# Side-chain requirements of a nanobody against *Cytobacillus* phosphoserine phosphatase

The site considered here, on phosphoserine phosphatase from *Cytobacillus*, posed a problem of mixed chemistry. Exposed leucines lay among acidic and neutral polar side chains, so a binder had to cover hydrocarbon without stranding polar groups. All structures and binding outcomes below were computed, not measured.

Target sequence: MNDPHQMDVITDQLAKRGQSVCGDSFYYHTTDDYFICVLADGLGSGEYANEASSAVVNTVRENHDLDISTIMDLSNQSLLHKRGAAVGVIKINFHTKELAYCCTGNIRFFFYGDTEKLIYPLPTSGYLSGKRQAFKIHRFDYTNGIKFLMFSDGYPISGIKKLMNKYLPIEATAKLIRAQNMNLIDDATFIIGSLQ

Starting nanobody: DVQLVESGGGLVQPGGSLRLSCAASESIAGVKVLAWYRQGPGEQRELVAVIRSDGSTVYADSVKGRFTISRDNAKNMVYLLMSNLRPEDTAVYYCNRQSSEPWGQGTQVTVSS

Predicted structure:
């Protein structure tokens, strides 16, 4: 019997050339009630960038049941005395059929629902650093399904509208992204998801 | 719809204590998350403390060790015990389920000598 809230996810991550750890971190989780996903891009590279992005991911792992603004506030607090990070979080409520998105920094996010229009909130400047700041939550309704792409700036992805075609399965989209990005040099992460 | 009404604020000296109360109009036994927030003069509303239905808690770093959130499902009450109050704790305090509209009127806490 098919789960009515099946979220399919594909991820890809590469560390910066010459580094043993990626400065990006990500996490996702699906419950019967919601899906949550975070991408954190730690400032700089190497172990200290990874420490920053990992602090954000651990915060989300421990608190994914909380609302997105609380999660962002706790994630920000976790970065005090660390390098800081650009952070993007989405949370999809399966009961209200609402996607909530919050980002500080240059994480890219593209979302496709039932309409023929690709939705992509503009990235913001800055990063989370432990310093108090306001968060803008973007909320989008959907009806039947969702396809999303979230990526760090180490993936120079082009042709997003064609890649996010509603008729392409996410496996094909991931293959096309990898094919256009054969020689990555910086920390690079993408996350693509589909809800049917 | 559960309505949440805050009370117990007031004027206190630094180092003092207050207990805030949040009365719910209906049972909170099935409410998974309840929280206190605050908004200082000219500031953004910020999280203070969370309590889950299983009793687990989360605190903002600025209040950890000084504030205690609790819930009494039988009385439909949420409490915030504030101790060792500082001038920077001066704010309107709000009780809410998950930072959701509508917000109550809040209760004013003023910490000054």
């Amino acid at each position: 019997m098919n789960d009515p809230h099946q979220m399919d996810v594909i991820t890809d991550q590469l560390a910066k050339r010459g580094q043993s750890v990626c400065g990006d971190s990500f996490y996702y989780h699906t419950t019967d009630d919601y899906f949550i996903c975070v991408l954190a891009d730690g400032l700089g590279s190497g172990e200290y960038a990874n420490e920053a992005s990992s602090a954000v991911v651990n915060t989300v792992r421990e608190n994914h049941d909380l609302d997105i603004s609380t999660i962002m506030d706790l994630s920000n607090q976790s970065l005090l005395h660390k390098r800081g990070a650009a952070v993007g979080v989405i949370k999809i409520n399966f009961h209200t059929k609402e996607l909530a998105y919050c980002c500080t920094g240059n994480i890219r996010f593209f979302f496709y629902g039932d309409t023929e229009k690709l939705i992509y909130p503009l990235p913001t400047s800055g990063y989370l650093s432990g310093k108090r700041q306001a968060f803008k939550i973007h909320r989008f309704d959907y009806t039947n399904g969702i396809k999303f792409l979230m990526f760090s700036d180490g993936y120079p992805i082009s042709g997003i509208k064609k890649l996010m075609n509603k008729y392409l399965p996410i496996e094909a989209t991931a293959k096309l992204i990898r094919a256009q990005n054969m020689n990555l040099i910086d920390d690079a992460t993408f996350i693509i998801g589909s809800l049917q | 719809d559960v309505q949440l009404v805050e009370s117990g604020g007031g004027l206190v000296q630094p180092g003092g204590s207050l207990r805030l109360s949040c009365a719910a109009s209906e049972s909170i036994a099935g409410v998974k998350v309840l929280a206190w927030y605050r908004q200082g003069p000219g500031e953004q509303r910020e999280l203070v403390a969370v309590i889950r239905s299983d009793g687990s808690t989360v605190y903002a770093d600025s209040v950890k060790g000084r504030f205690t959130i609790s819930r009494d499902n039988a009385k439909n009450m949420v409490y915030l015990l504030m101790s060792n109050l500082r001038p920077e704790d001066t704010a309107v305090y709000y009780c809410n389920r998950q930072s959701s509209e509508p917000w109550g009127q809040g209760t004013q806490v003023t910490v000054s000598s």

Numbering is sequential along each chain and follows no antibody scheme. In the starting model, binder V33 lay against target L66, while binder L47 and V58 covered target L74. Binder R52 and Q98 met the target's D65 and D67, respectively, and framework residues E43 and E46 formed salt bridges with target R132. Each mutant was made from the best design so far, termed the reference, and compared with it.

## K32F/V33L/S99R

The predicted effect of K32F/V33L/S99R on affinity was strongly detrimental. In CDR1, K32 had only grazed target D33, and V33 had packed against target L66. In CDR3, S99 had brushed target D67 and S69. The mutant could not be placed with confidence, so crowding by the larger side chains was only a possible explanation.

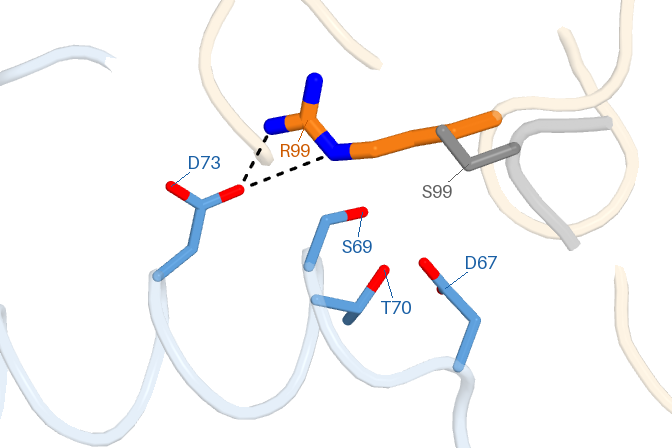
S99R near target D67, S69, T70 and D73, with the old side chain gray, the new one orange and target residues blue. In every panel, a dashed line is a polar contact in that particular model; the text counts only contacts that most of the models share.

## R52A/Q98E

R52A/Q98E probably left the nanobody binding much less tightly. R52, in CDR2, had formed a salt bridge with target D65 and a hydrogen bond with target N63, which alanine cannot reproduce. Q98E put a negative charge where CDR3 had rested against target D67. No reliable pose emerged, and both changes seemed ill suited to an acidic loop.

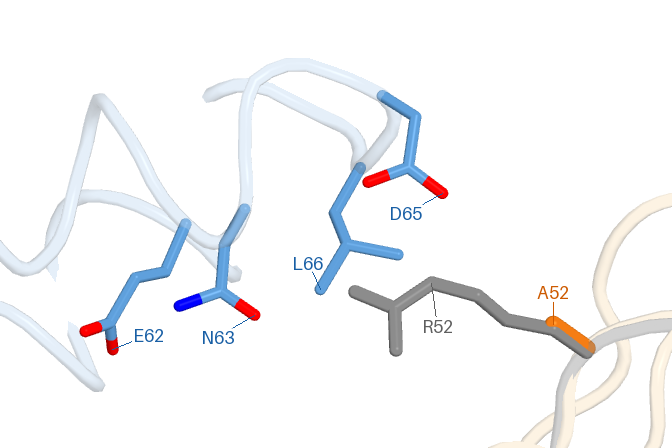
R52A, overlaid on the reference pose, with target E62, N63, D65 and L66.

## K32N/Q98A

K32N/Q98A was predicted to weaken binding. The model gave no dependable pose. Since K32 had scarcely reached the target, the likelier cause was the shortening of Q98, which had packed against target D67.

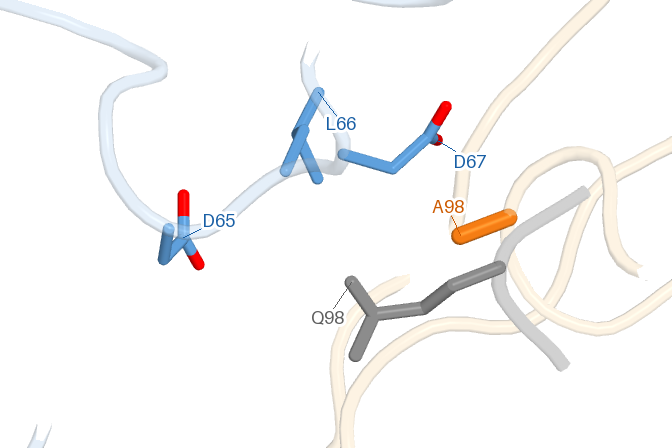
Q98A beside target D65, L66 and D67.

## R52K/S99F

For R52K/S99F, predicted affinity fell sharply. Lysine kept the charge that had paired with target D65, but lacked arginine's flat guanidinium, which can donate hydrogen bonds in several directions. Phenylalanine replaced a lightly engaged serine with a nonpolar ring. With the pose uncertain, their contributions could not be separated.

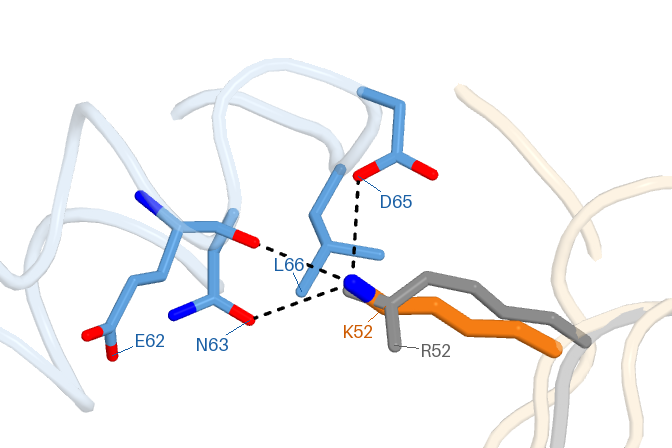
R52K near target E62, N63, D65 and L66.

## S99Y/S100E

The computed effect of S99Y/S100E, both in CDR3, was beneficial. Where serine had made only glancing contact, Y99 packed against target S69 and hydrogen-bonded to target D73. Binder Q98 gained a hydrogen bond to target T70, although binder D61 lost a backbone hydrogen bond with target Q77.

Position 100 made no lasting contact before or after. The gain thus plausibly came from tyrosine, whose ring can lie along a helix while its hydroxyl meets a carboxylate. Both substitutions entered the reference.

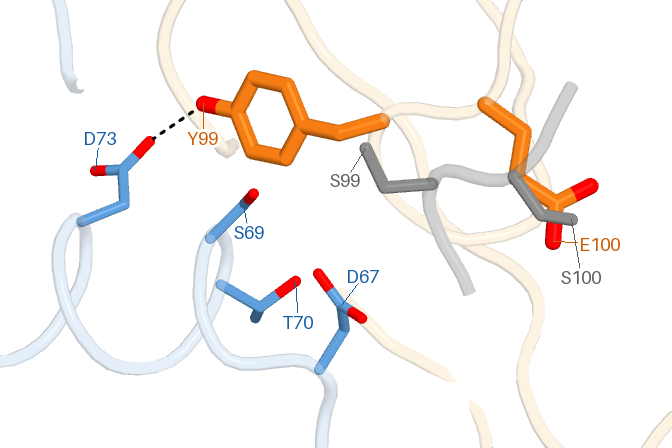
S99Y and S100E with target D67, S69, T70 and D73.

## V50G/V58F/Y99L

V50G/V58F/Y99L probably bound far less tightly. In CDR2, F58 reached target L66 as well as L74, which valine had already covered, but G50 lost valine's slight contact with target L66 and T70. L99 only skimmed target S69 and T70, and the hydrogen bond to D73 disappeared. The added aromatic packing apparently did not offset these losses.

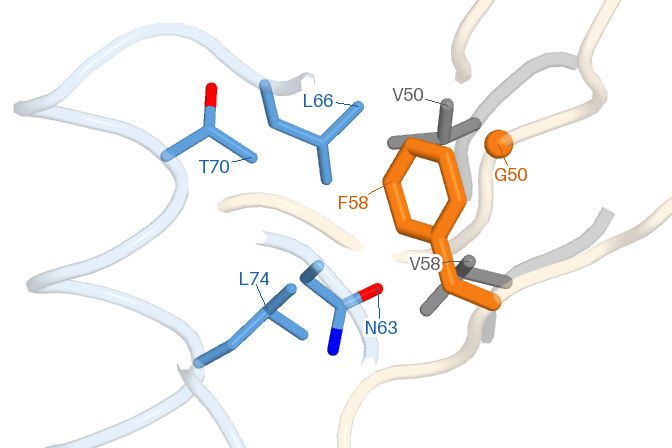
V58F and V50G with target N63, L66, T70 and L74.

## R52K/Y99G

R52K/Y99G was expected to weaken binding severely. Glycine removed the side chain that had engaged target S69 and D73, while lysine altered the group held between target N63 and D65. No convincing pose remained, suggesting that a positive charge at 52 was insufficient once the tyrosine was gone.

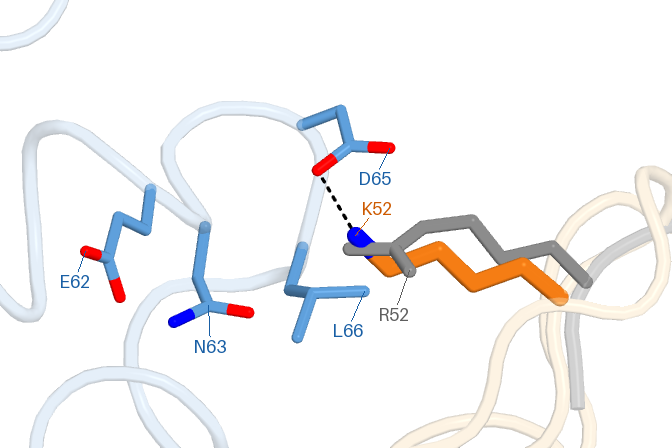
R52K alongside target E62, N63, D65 and L66.

## V58T/Y59F

For V58T/Y59F, both in CDR2, predicted affinity rose. T58 kept valine's packing against target L74 and added a hydrogen bond to target N63. Threonine resembles valine with one methyl exchanged for a hydroxyl, which seemed to suit this boundary between nonpolar and polar surface. Neither residue at 59 made steady contact.

Elsewhere, binder Y37 gained a hydrogen bond to target T70, binder V50 settled against target L66, and binder Y99 extended its packing to target T70. This mutant became the reference.

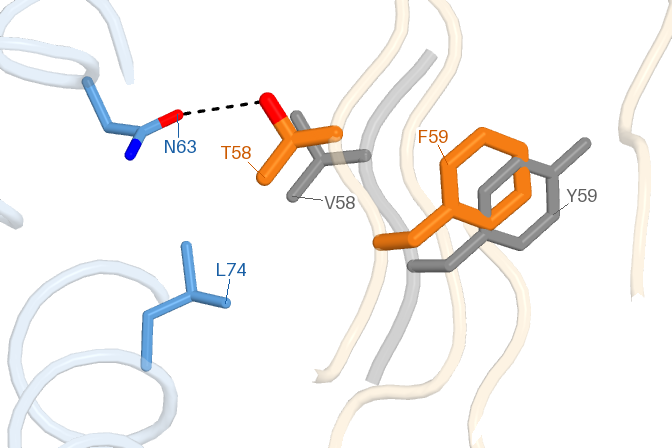
V58T and Y59F with target N63 and L74.

## V50Y/R52Y/Y99N

The modelled effect of V50Y/R52Y/Y99N was highly detrimental. A large ring replaced the compact valine against target L66, and another replaced the cation paired with target D65. N99 was probably too short to follow tyrosine along the helix to target D73. No trustworthy pose was available to distinguish these explanations.

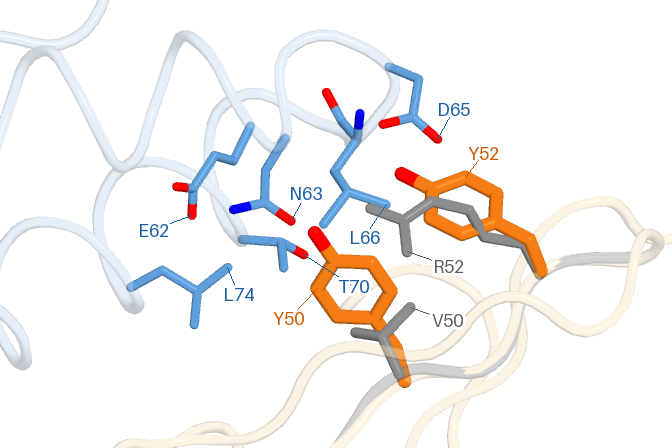
R52Y and V50Y, overlaid on the reference pose, with target N63, D65, L66, T70 and L74.

## R52K/T58S/Y99F

R52K/T58S/Y99F probably left binding much weaker. Each substitution was conservative, yet each removed a feature: the guanidinium facing target N63 and D65, a methyl near target L74, and the hydroxyl presumed to bond with target D73. The loss of a credible pose suggested that at least one of these details mattered.

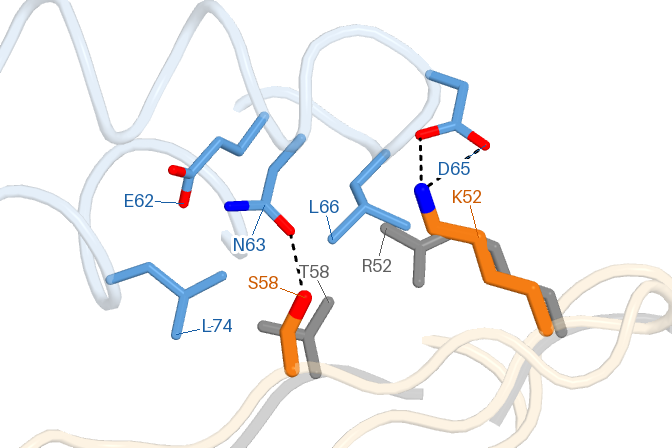
R52K and T58S with target E62, N63, D65, L66 and L74.

## R52S/Y99N

R52S/Y99N was predicted to impair binding greatly. Both replacements could form hydrogen bonds, but were much shorter than the side chains that had reached target D65 and D73, and serine carried no charge. The pose was unresolved, and polarity alone appeared insufficient.

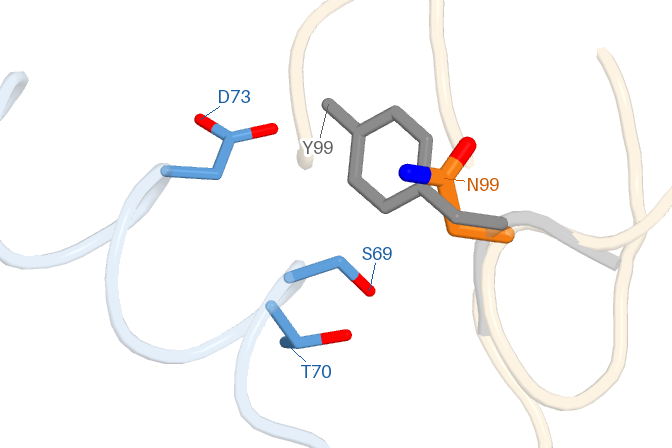
Y99N, overlaid on the reference pose, with target S69, T70 and D73.

## G30S/K32N/D54S

For G30S/K32N/D54S, computed affinity increased. Positions 30 and 32 in CDR1 and 54 in CDR2 had no persistent target contact before or after, so the contacts did not explain the gain. All three substitutions were carried into the reference. The presence of K32N here also lent indirect support to Q98A as the cause of the earlier decline.

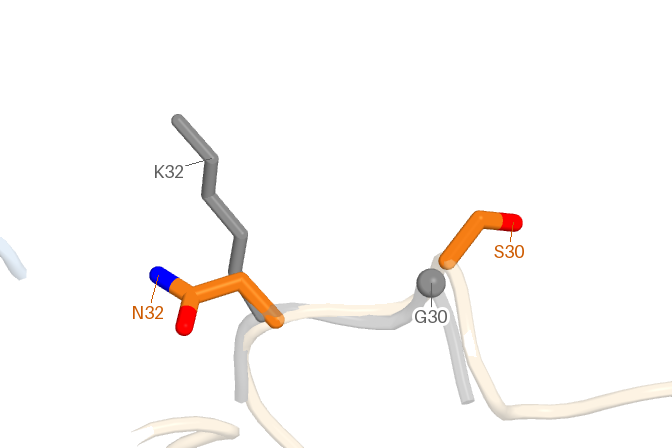
G30S and K32N, with no target residue close enough to be drawn.

## V33S/R52T

The expected effect of V33S/R52T on affinity was markedly detrimental. Both original residues had packed against target L66, and R52 had also bonded to target N63 and D65. Small hydroxyl-bearing side chains would probably cover the leucine less well and could not supply the salt bridge. The model found no secure placement.

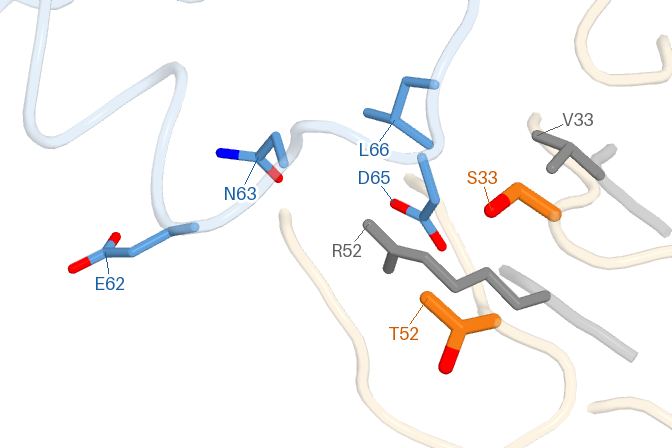
R52T and V33S with target E62, N63, D65 and L66.

## T58R/Y99V

T58R/Y99V probably bound much more weakly. Arginine introduced a long, charged chain where threonine had fitted between target N63 and L74. Valine offered neither tyrosine's reach over target S69 nor a hydrogen-bond donor for D73. Either could have accounted for the lack of a reliable pose.

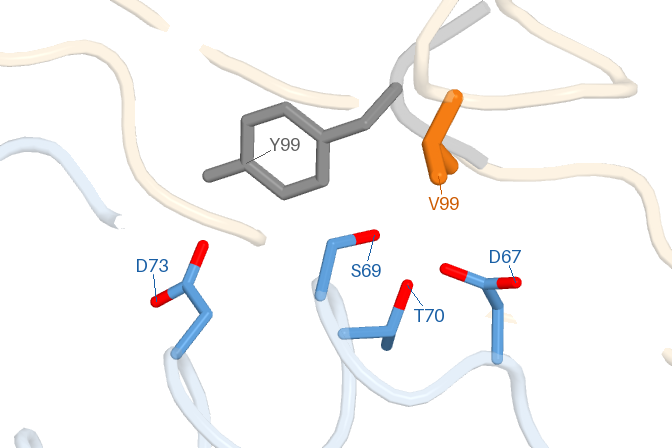
Y99V, overlaid on the reference pose, with target D67, S69, T70 and D73.

## R52N/Y99F

R52N/Y99F was predicted to weaken binding considerably. Asparagine could not form a salt bridge with target D65, and phenylalanine kept the ring but offered no hydroxyl to target D73. The pose became uncertain. As in the other F99 mutants, R52 had changed too, so the hydroxyl's importance remained an inference.

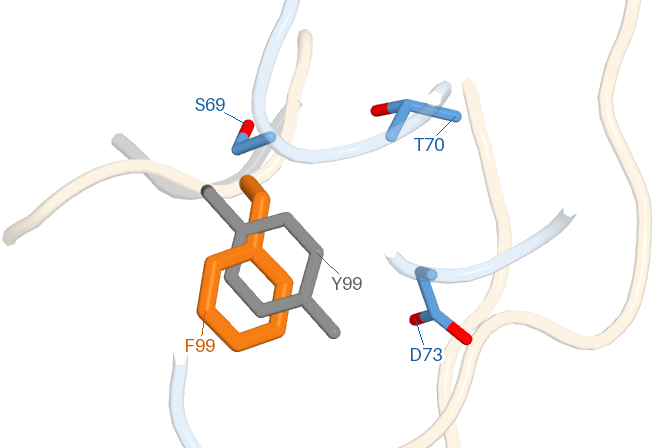
Y99F, overlaid on the reference pose, with target S69, T70 and D73.

## V50Q/Y99G

For V50Q/Y99G, modelled affinity dropped steeply. Glutamine brought a polar amide to the position facing target L66, and glycine gave up the side-chain contacts with target S69 and D73. No dependable pose was obtained although R52 was intact, so the arginine apparently could not hold the interface by itself.

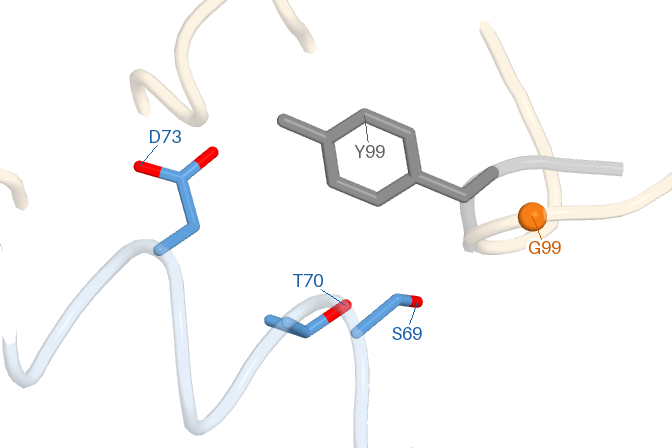
Y99G, overlaid on the reference pose, with target S69, T70 and D73.

## T58I/Y99S

The predicted effect of T58I/Y99S was strongly detrimental. Isoleucine could in principle cover target L74, but had no hydroxyl for target N63, and position 99 reverted to a serine that had originally formed no bond with target D73. The mutant lacked a confident pose, consistent with the removal of polar contacts gained earlier.

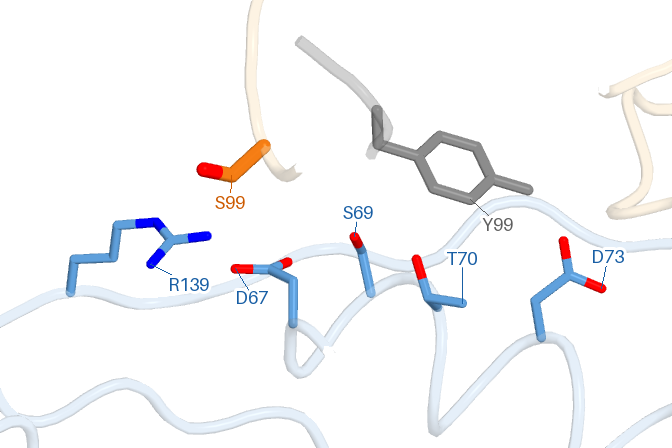
Y99S, overlaid on the reference pose, with target D67, S69, T70, D73 and R139.

## R52L/Y99V

R52L/Y99V probably left the nanobody binding far less tightly. Leucine might have retained some packing against target L66, but neither replacement could bond through its side chain to target N63, D65 or D73. No clear pose emerged, and hydrocarbon seemed a poor substitute opposite these polar groups.

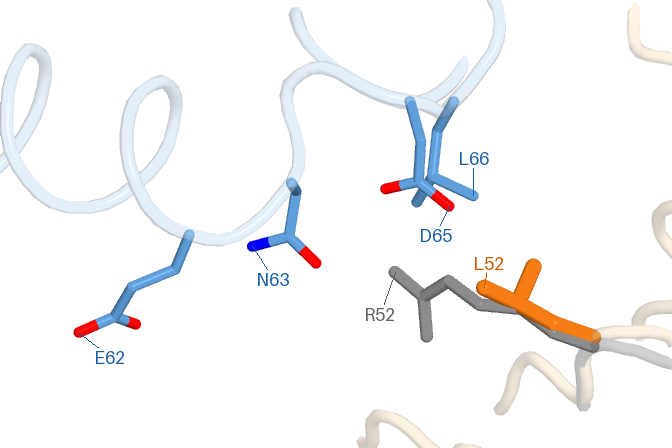
R52L, overlaid on the reference pose, with target E62, N63, D65 and L66.

## The resulting design

The best design carried G30S/K32N/D54S/V58T/Y59F/S99Y/S100E. It was predicted to bind far better than the starting nanobody, and its interface was modelled with confidence.

Final sequence: DVQLVESGGGLVQPGGSLRLSCAASESIASVNVLAWYRQGPGEQRELVAVIRSSGSTTFADSVKGRFTISRDNAKNMVYLLMSNLRPEDTAVYYCNRQYEEPWGQGTQVTVSS

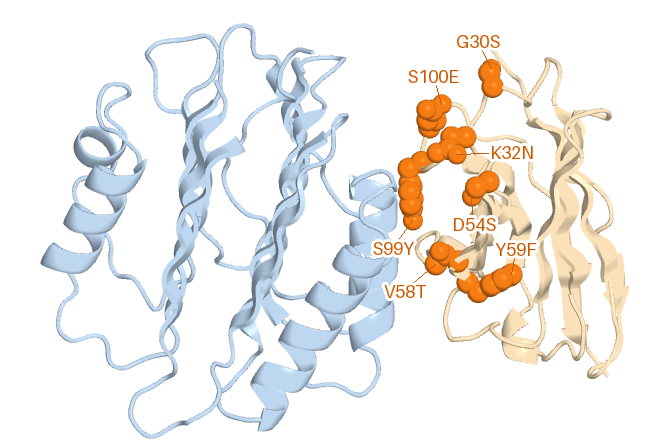
The whole final complex, with the target pale blue, the binder pale orange and side chains that differ from the start shown as orange spheres.

## What the predictions favored

The predictions favored polar side chains of the appropriate reach around compact hydrophobic packing. On the binder, this meant arginine at 52 for target N63 and D65, tyrosine at 99 for target S69 and D73, threonine at 58 for target N63 and L74, and glutamine at 98 for target L66, D67 and T70. Binder V33 and V50 covered target L66, and binder L47 covered target T70 and L74.

The framework also supplied a hydrogen bond from Y37 to target T70, packing from Q44 against target R132 to A134, and salt bridges from E43 and E46 to target R132, which lay near the like charge of binder R38. No framework position was varied.

Because substitutions always came in groups, individual preferences were inferred. The predictions argued against replacing R52, even with lysine, against shortening Y99 or removing its hydroxyl, and against alanine or glutamate at 98. They likewise disfavored bulkier, smaller or polar replacements for V33 and V50, and larger residues or serine in place of T58.